Target, a Nif11 domain-containing protein from Cyanophyceae (possibly a single domain of it): MSNHSGSRMLSEVITMLRREHCFEHLDKEKQQNLIEEIVHLAGYKYDCNSGEILEEHAEYFEICYCCLAKTSDLESGLCIECR

Starting design, a 91-residue minibinder: ESLEELLKKLKKKKREVMDLALKNPKEALKAAKKVIKLVKKIRRGEEVSVEEVDETFDEGLKDVENISEELKKDFEELKKLLKKIVKKLEQ

This is the structural model for those sequences.
Amino acid sequence: MSNHSGSRMLSEVITMLRREHCFEHLDKEKQQNLIEEIVHLAGYKYDCNSGEILEEHAEYFEICYCCLAKTSDLESGLCIECR
Amino acid sequence: ESLEELLKKLKKKKREVMDLALKNPKEALKAAKKVIKLVKKIRRGEEVSVEEVDETFDEGLKDVENISEELKKDFEELKKLLKKIVKKLEQ
Repeated sequence: MSNHSGSRMLSEVITMLRREHCFEHLDKEKQQNLIEEIVHLAGYKYDCNSGEILEEHAEYFEICYCCLAKTSDLESGLCIECR
Repeated sequence: ESLEELLKKLKKKKREVMDLALKNPKEALKAAKKVIKLVKKIRRGEEVSVEEVDETFDEGLKDVENISEELKKDFEELKKLLKKIVKKLEQ
């Protein structure tokens, strides 16, 4: 069963880190790779849902929250193939 | 089933495969990304053959171990759906 509370908590942690400008020292590709690793860790080890974690952050990281495609061409967090 | 209905099923299955792959070892996620490229090619109108589907799944899943039975089933269903769509596009 998906860990919805863990997913929501992690989304809020990411919001706090964004607010404090913690990602701005990384170029976009490094940001994208890091967030993918975080989401995979959350899913694989803690049964979190990646969409719940990333949905609010997809445009910021320029990553589709469904397929993890690296693109700035997002609508509501989804790339053209996922929406 | 119409092509439109099959493409809707393909989109849904793609999401299911990615959701499950993210709860599986990194090798499974890498395999999922590889086979999902076929879905993207079809949605972009690019040509995909049955041979390309078979080859992509065989190579992508070749050494992938320790994945959940649910993900194994989703990979198999995605493969069958992709082949069905490719064959329909060839008509």

The site combined a helical stretch of the target, including E36, E37, H40, G43 and Y44, with loops carrying S2, D47, C66 to L68 and E81 to R83. The binder met it with helix 1, helix 2 and the loop between them. None of these binders was made or assayed, and all structures and binding effects are predictions. Each trial started from the best design so far, called the baseline, and was compared with it.

Trial 1 was K33L, on binder helix 2, where the lysine formed a salt bridge with target E36 and packed against target L68. Predicted affinity fell, and the starting design remained the baseline. The leucine only grazed target E36 and C67. A shorter, uncharged side chain cannot pair with a carboxylate, and this one apparently found too little nonpolar surface to compensate.

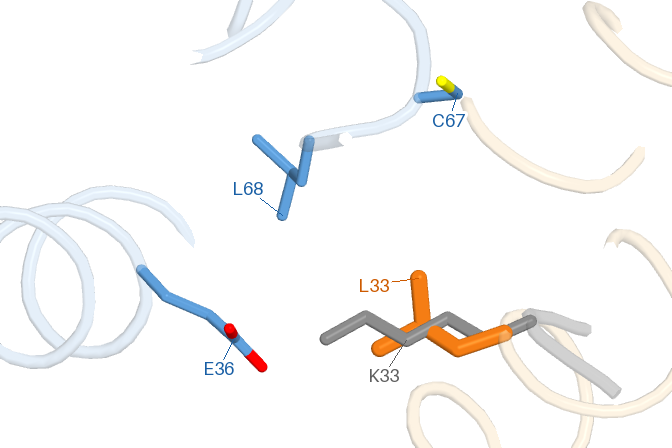
K33L near target E36, C67 and L68, with the old side chain in gray, the new one in orange and target residues in blue. These views use one predicted model apiece and draw its polar contacts as dashes; a bond that most other predictions lack is treated as absent in the text.

Trial 2 was R15K/P25E/K33S. Binder R15, on helix 1, lay against target C66, the loop residue P25 rested on target Y44, and K33 paired with target E36. The variant was predicted to bind far more weakly and was dropped. It had no reliable bound pose, so its contacts could not be read. Serine would forfeit the salt bridge, and glutamate would put a flexible, charged side chain where a rigid ring had met the tyrosine, but no single edit could be blamed.

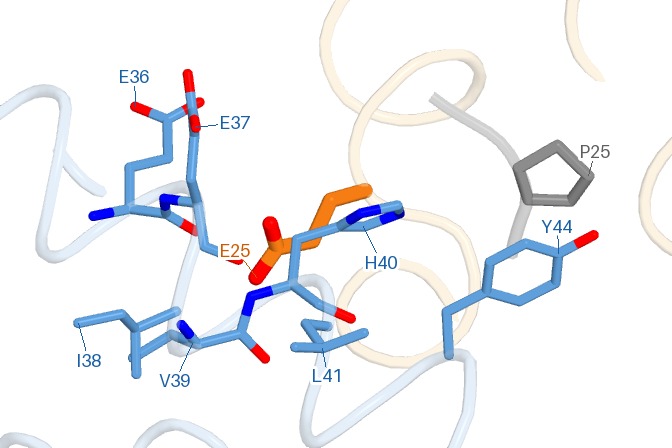
P25E, overlaid on the earlier design's pose, near target H40 and Y44.

Trial 3 was N24W/P25F/L29H. In the binder's loop, N24 hydrogen-bonded through its backbone to target H40 and P25 touched target Y44, while L29 on helix 2 brushed target E36 and H40. This combination underperformed badly in silico and was not kept. Again, no placement on the target could be trusted. Adjacent bulky aromatics may have crowded the site or reshaped the loop.

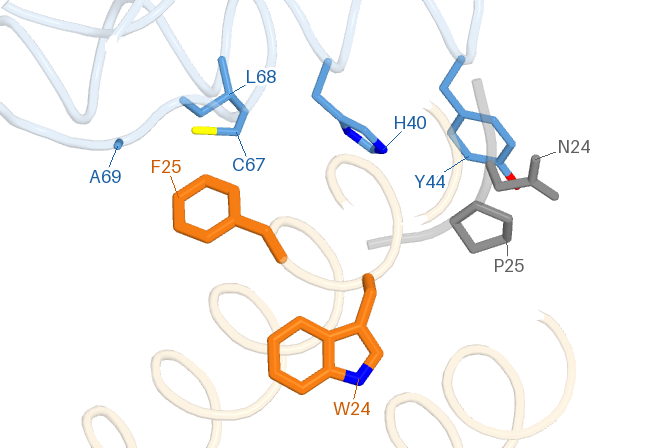
N24W and P25F, superimposed on the earlier design's pose, with target H40, Y44 and L68.

Trial 4 was K40H, on binder helix 2, where the lysine packed against target C67 and E81. The modelled interaction got stronger, and the variant became the baseline. The histidine touched the same residues, so the contacts alone did not explain the gain. A compact ring may have fitted this surface better than a long, mobile chain.

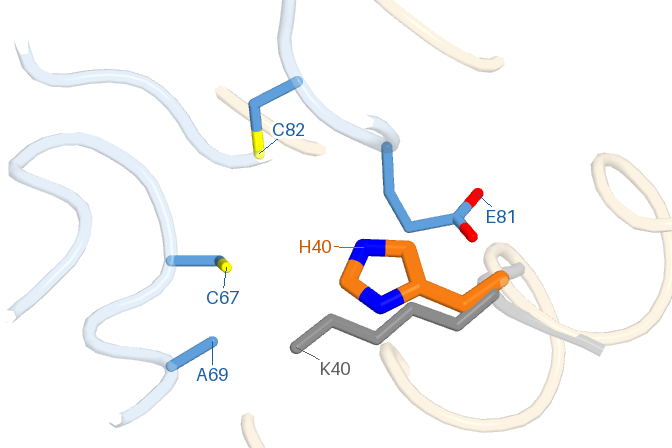
K40H beside target C67 and E81.

Trial 5 was K11R/K14M/R43L. Binder K11, on helix 1, hydrogen-bonded to the backbone of target R83, and both K14 (helix 1) and R43 (helix 2) did so to the backbone of target E81. The result was expected to be a weaker binder and was set aside. R11 bonded to the E81 backbone instead, while M14 and L43 merely packed on target C82 and E81, respectively. Elsewhere, binder R15 gained a hydrogen bond to the C82 backbone, and binder L22 and K33 lost touch with target L68. Exposed backbone carbonyls are well served by hydrogen-bond donors, so the nonpolar replacements were plausible culprits.

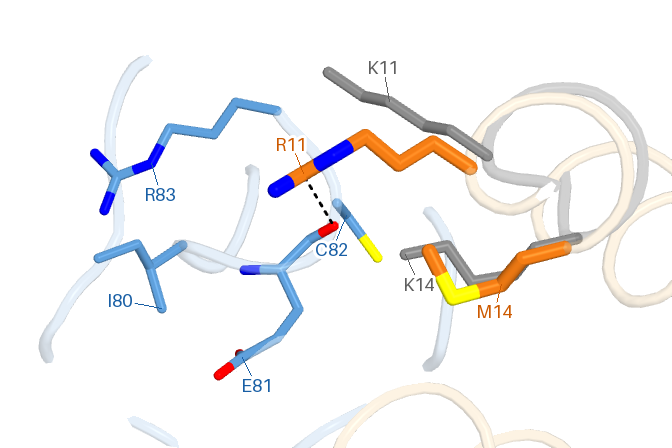
K11R and K14M alongside target E81, C82 and R83.

Trial 6 was K11R alone, at the lysine that bonded to the backbone of target R83. Predicted affinity was essentially unchanged, and the baseline stood. The arginine made no lasting contact, and binder L29 shifted from target H40 to target L68. The lysine's bond therefore seemed dispensable, which suggested that the loss in trial 5 involved K14M, R43L or the combination.

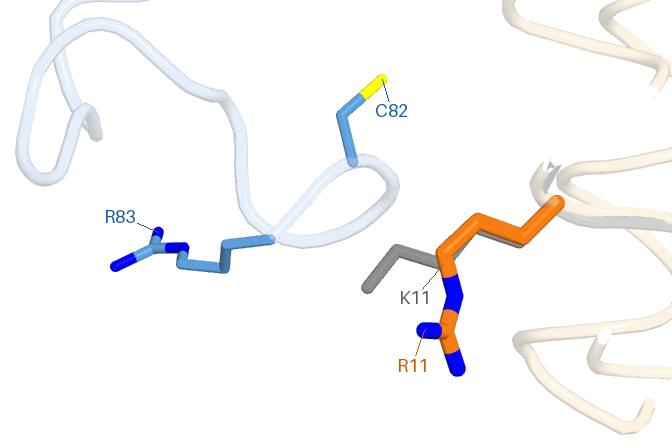
K11R with target C82 and R83.

Trial 7 was R15Y/K33M/H40Q. Binder R15 touched target C66, K33 contacted target E36 and L68, and the binder's H40 sat against target C67 and E81. The modelled interaction got much weaker, so none of these edits was retained. Y15 kept C66 and added packing and a hydrogen bond to the backbone at target C82. However, M33 hardly reached E36, and Q40 kept E81 but lost C67. Those losses may have outweighed anything the tyrosine offered, in keeping with the cost of removing the charge in trial 1.

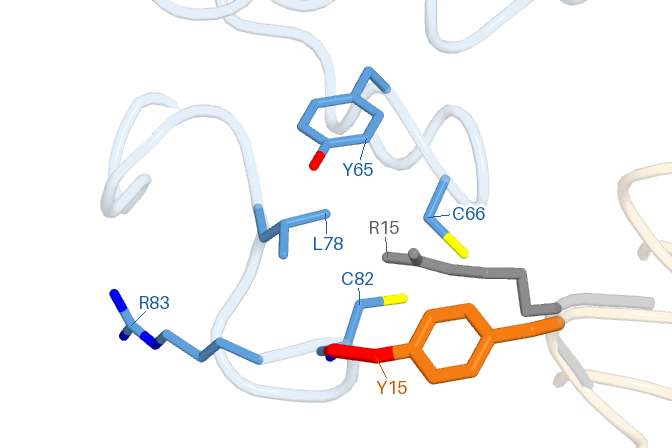
R15Y near target C66, C82 and R83.

Trial 8 was K26R/K30E/G60A. In the baseline, binder K26, at the start of helix 2, formed a salt bridge with target E37 and packed on target H40. K30 (helix 2) and G60 (helix 3) had no persistent target contacts. The variant outperformed the baseline in silico and replaced it, with all three edits carried forward. R26 paired with both target E36 and E37, as the broad guanidinium group of arginine allows. E30 brought a like charge close to E36, A60 stayed clear of the target, and binder K33 lost its packing on target L68. The extended salt bridging was the likeliest benefit, although alanine also favors a helix more than glycine does, and no edit was tried alone.

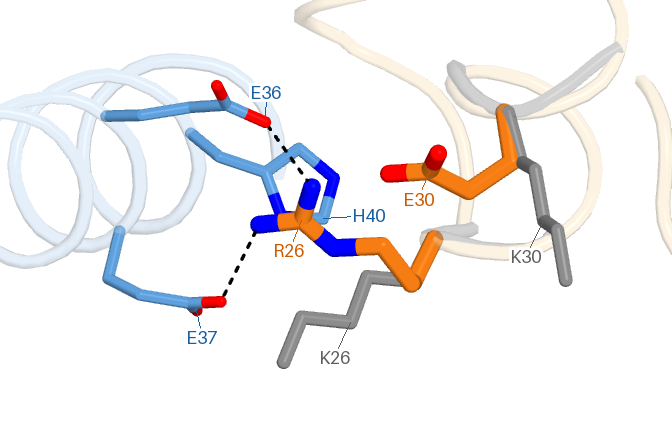
K26R and K30E with target E36, E37 and H40.

Trial 9 was K8T/R44K/K87R. Binder K8 (helix 1) and K87 (helix 4) did not engage the target, and R44 (helix 2) by then only skimmed target E81. The variant was predicted to bind about as tightly as the baseline, which was kept. T8 and R87 also made no regular contact, and K44 packed on E81. Edits away from the interface, plus a charge-preserving swap at its edge, apparently mattered little.

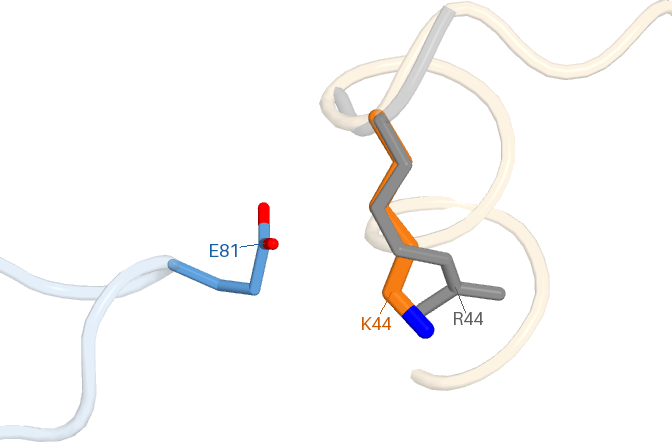
R44K next to target E81.

Trial 10 was L78F, on binder helix 4, where the leucine had no sustained contact with the target. Predicted affinity fell, and the edit was discarded. The phenylalanine did not engage the target either, though binder I36 began to pack on target C67. The contacts did not account for the loss, but a larger side chain may have disturbed the packing of the binder's own helices.

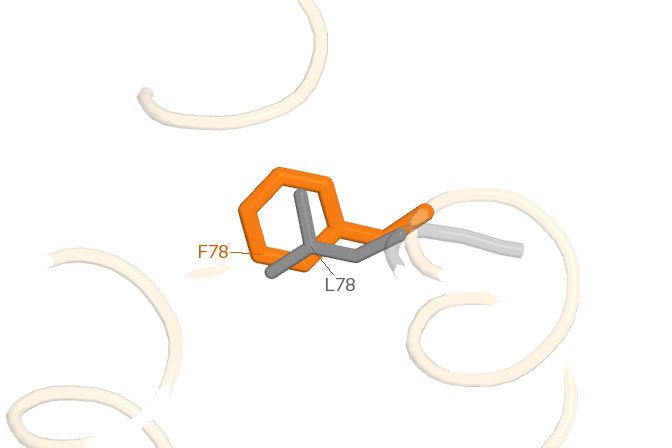
L78F, with no target residue near enough to be drawn.

Trial 11 was K23R/R26I/E30R. Binder K23, at the end of helix 1, hydrogen-bonded to target S2, packed on target G43 and D47, and formed a salt bridge with D47. R26 paired with target E36 and E37, and E30 lay near E36. The design was expected to be a much weaker binder, and the baseline held. R23 kept the salt bridge and G43 but lost S2, I26 only packed on target H40, and R30 found no stable partner. Binder R44 gained a salt bridge with target E81, while binder L22 left target L68. Losing the charge at position 26 was a likely cause, and relieving the repulsion at position 30 did not rescue the variant.

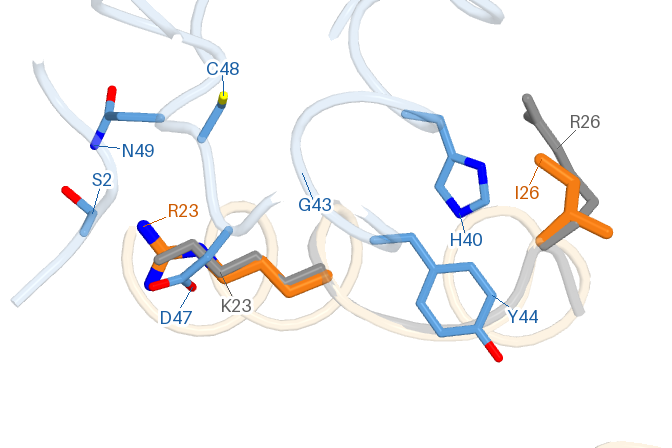
K23R and R26I among target S2, H40, G43 and D47.

Trial 12 was R44K by itself, at the binder arginine that lightly touched target E81. The modelled interaction stayed about level, and the edit was not adopted. As in trial 9, the lysine packed on E81, so either basic residue seemed to serve here.

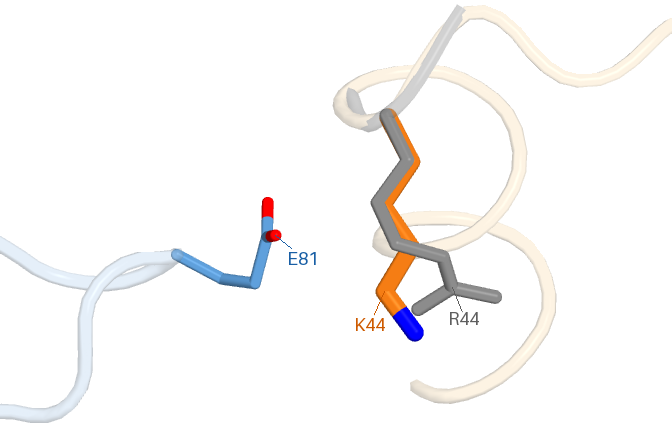
R44K and target E81.

Trial 13 was K14Q/L22W/K23D, all on binder helix 1. K14 bonded to the backbone of target E81 and packed on target C82. L22 nestled against target H40, S50 and L68 and shared a backbone-to-backbone hydrogen bond with target Y44, while K23 engaged target S2, G43 and D47. Predicted affinity fell sharply, and the variant was dropped. W22 spread onto target E36, V39 and L54 but lost the Y44 bond. Q14 made only glancing contact with E81 and C82, as did D23 with G43 and Y44. Binder K33 and R44 picked up packing on target L68 and E81, respectively. The extra packing probably could not offset the lost polar bonds, especially with an acid replacing the partner of D47.

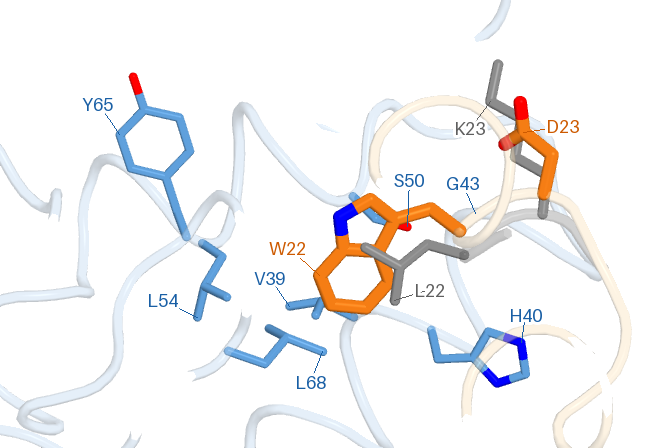
L22W and K23D with target V39, H40, G43, S50, L54 and L68.

Trial 14 was R15G/P25V/R43L. Binder R15 and P25 rested on target C66 and Y44, respectively, and R43 had only marginal contact with target E81 and R83. The variant underperformed by a wide margin in silico and was not carried forward. No dependable pose emerged. Glycine removes packing and tends to loosen a helix, and valine lacks proline's backbone constraint, so either could have contributed.

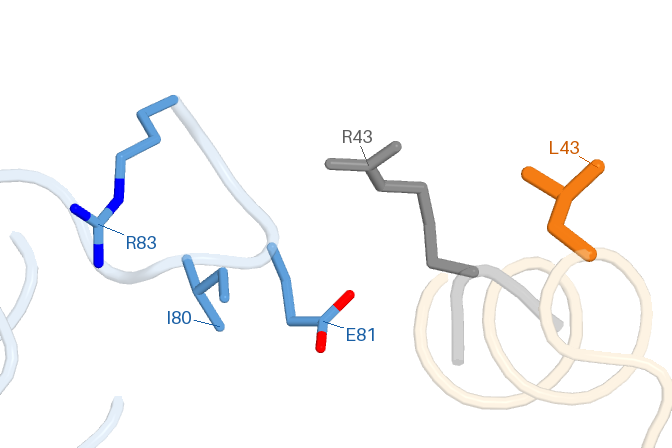
R43L, placed on the earlier design's pose, near target I80, E81 and R83.

Trial 15 was K14M/N24Q/E70K. Binder K14 contacted the backbone of target E81 and lay on target C82, the backbone of N24 bonded to target H40, and E70 on helix 4 had no regular target partner. The design was predicted to bind more weakly, leaving the baseline in place. M14 kept the packing but lost the hydrogen bond, Q24 preserved the bond to H40, and K70 remained unengaged. Binder R44 gained a salt bridge with E81, but binder L22 lost its backbone bond to target Y44. As in trial 5, removing the donor at position 14 may have hurt, although a small change in the loop could also have been responsible.

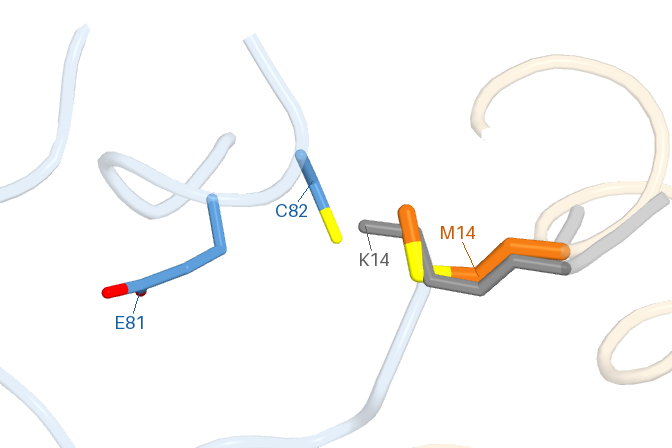
K14M beside target E81 and C82.

Trial 16 was M18H/R26L/R43V. Binder M18, on helix 1, lay across target C66, C67 and L68, R26 paired with target E36 and E37, and R43 grazed target E81 and R83. The modelled interaction got far weaker, and the edits were discarded. H18 hydrogen-bonded to the backbone of C66 and C67 and still packed on C67 and L68. L26 packed on target H40 with no salt bridge, and V43 touched E81. Binder L22 traded target S50 for V39, and binder R44 paired with E81. The echo of trial 11 pointed to the lost charge at position 26, though placing a polar ring on a largely nonpolar patch may have added to the cost.

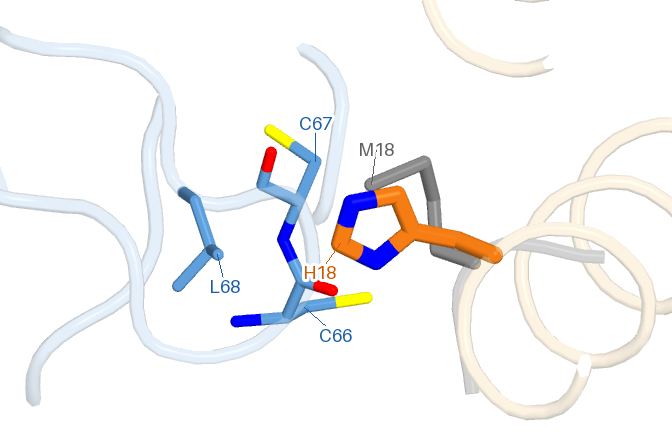
M18H against target C66, C67 and L68.

Trial 17 was L22K/P25L/R44K. Binder L22 sat among target H40, S50 and L68 with its backbone bonded to target Y44, P25 rested on Y44, and R44 skimmed target E81. Predicted affinity fell steeply, and the baseline was retained. The variant could not be placed on the target with confidence. Since R44K alone had been neutral, the likely causes were a charge in the leucine's sheltered position, the loss of the proline, or both.

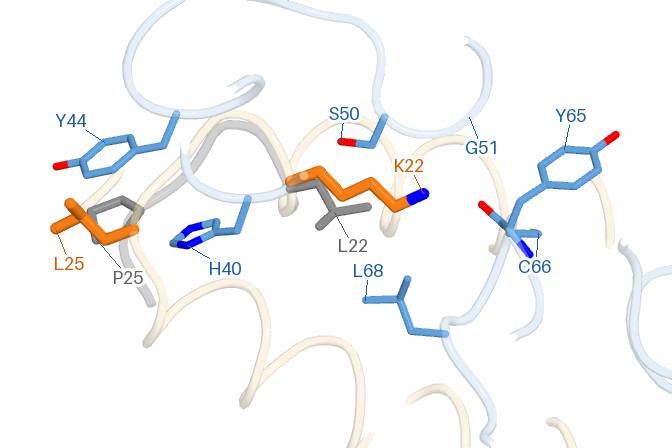
L22K and P25L, overlaid on the earlier design's pose, with target H40, Y44, S50 and L68.

The best design overall came from trial 8 and differed from the start by K26R/K30E/K40H/G60A. It was predicted to bind far more tightly than the starting design, with a confidently modelled interface.

Final design: ESLEELLKKLKKKKREVMDLALKNPREALEAAKKVIKLVHKIRRGEEVSVEEVDETFDEALKDVENISEELKKDFEELKKLLKKIVKKLEQ

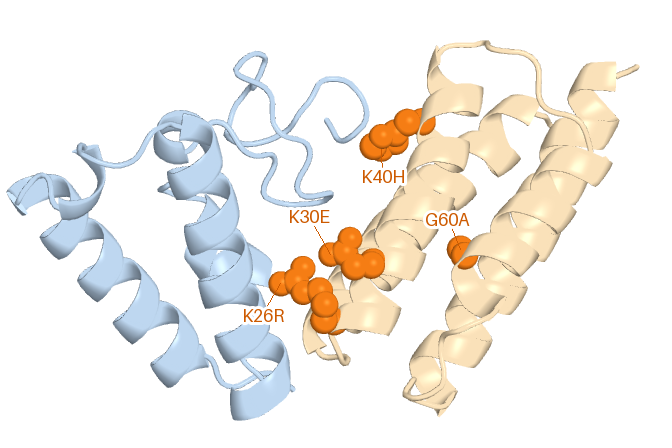
The whole final complex, with the target in pale blue, the binder in pale orange and side chains that differ from the start as orange spheres.

The predictions favored a binder with a nonpolar center flanked by basic side chains. At the center, binder M18 covered target C66 to L68, L22 fitted among target H40, S50 and L68, and P25 rested on target Y44, with the backbones of L22 and N24 bonded to target Y44 and H40. Around it, the favored residues were arginine at binder position 26 for target E36 and E37, lysine at 33 for E36, lysine at 23 for target D47 and S2, and a donor such as lysine at 14 for the backbone of target E81. Histidine at binder position 40, against target C67 and E81, was the only improvement isolated to one edit. Positions 11 and 44 accepted either lysine or arginine.

The predictions argued against removing the positive charge at binder positions 14, 23, 26 or 33, putting tryptophan or lysine at 22, and enlarging L78 to phenylalanine. Every variant that replaced P25 lacked a reliable pose. Apart from K33L and L78F, these cautions came from combined edits and were therefore less certain. Added contacts did not rescue the modelled interaction when the existing salt bridges and backbone hydrogen bonds were given up.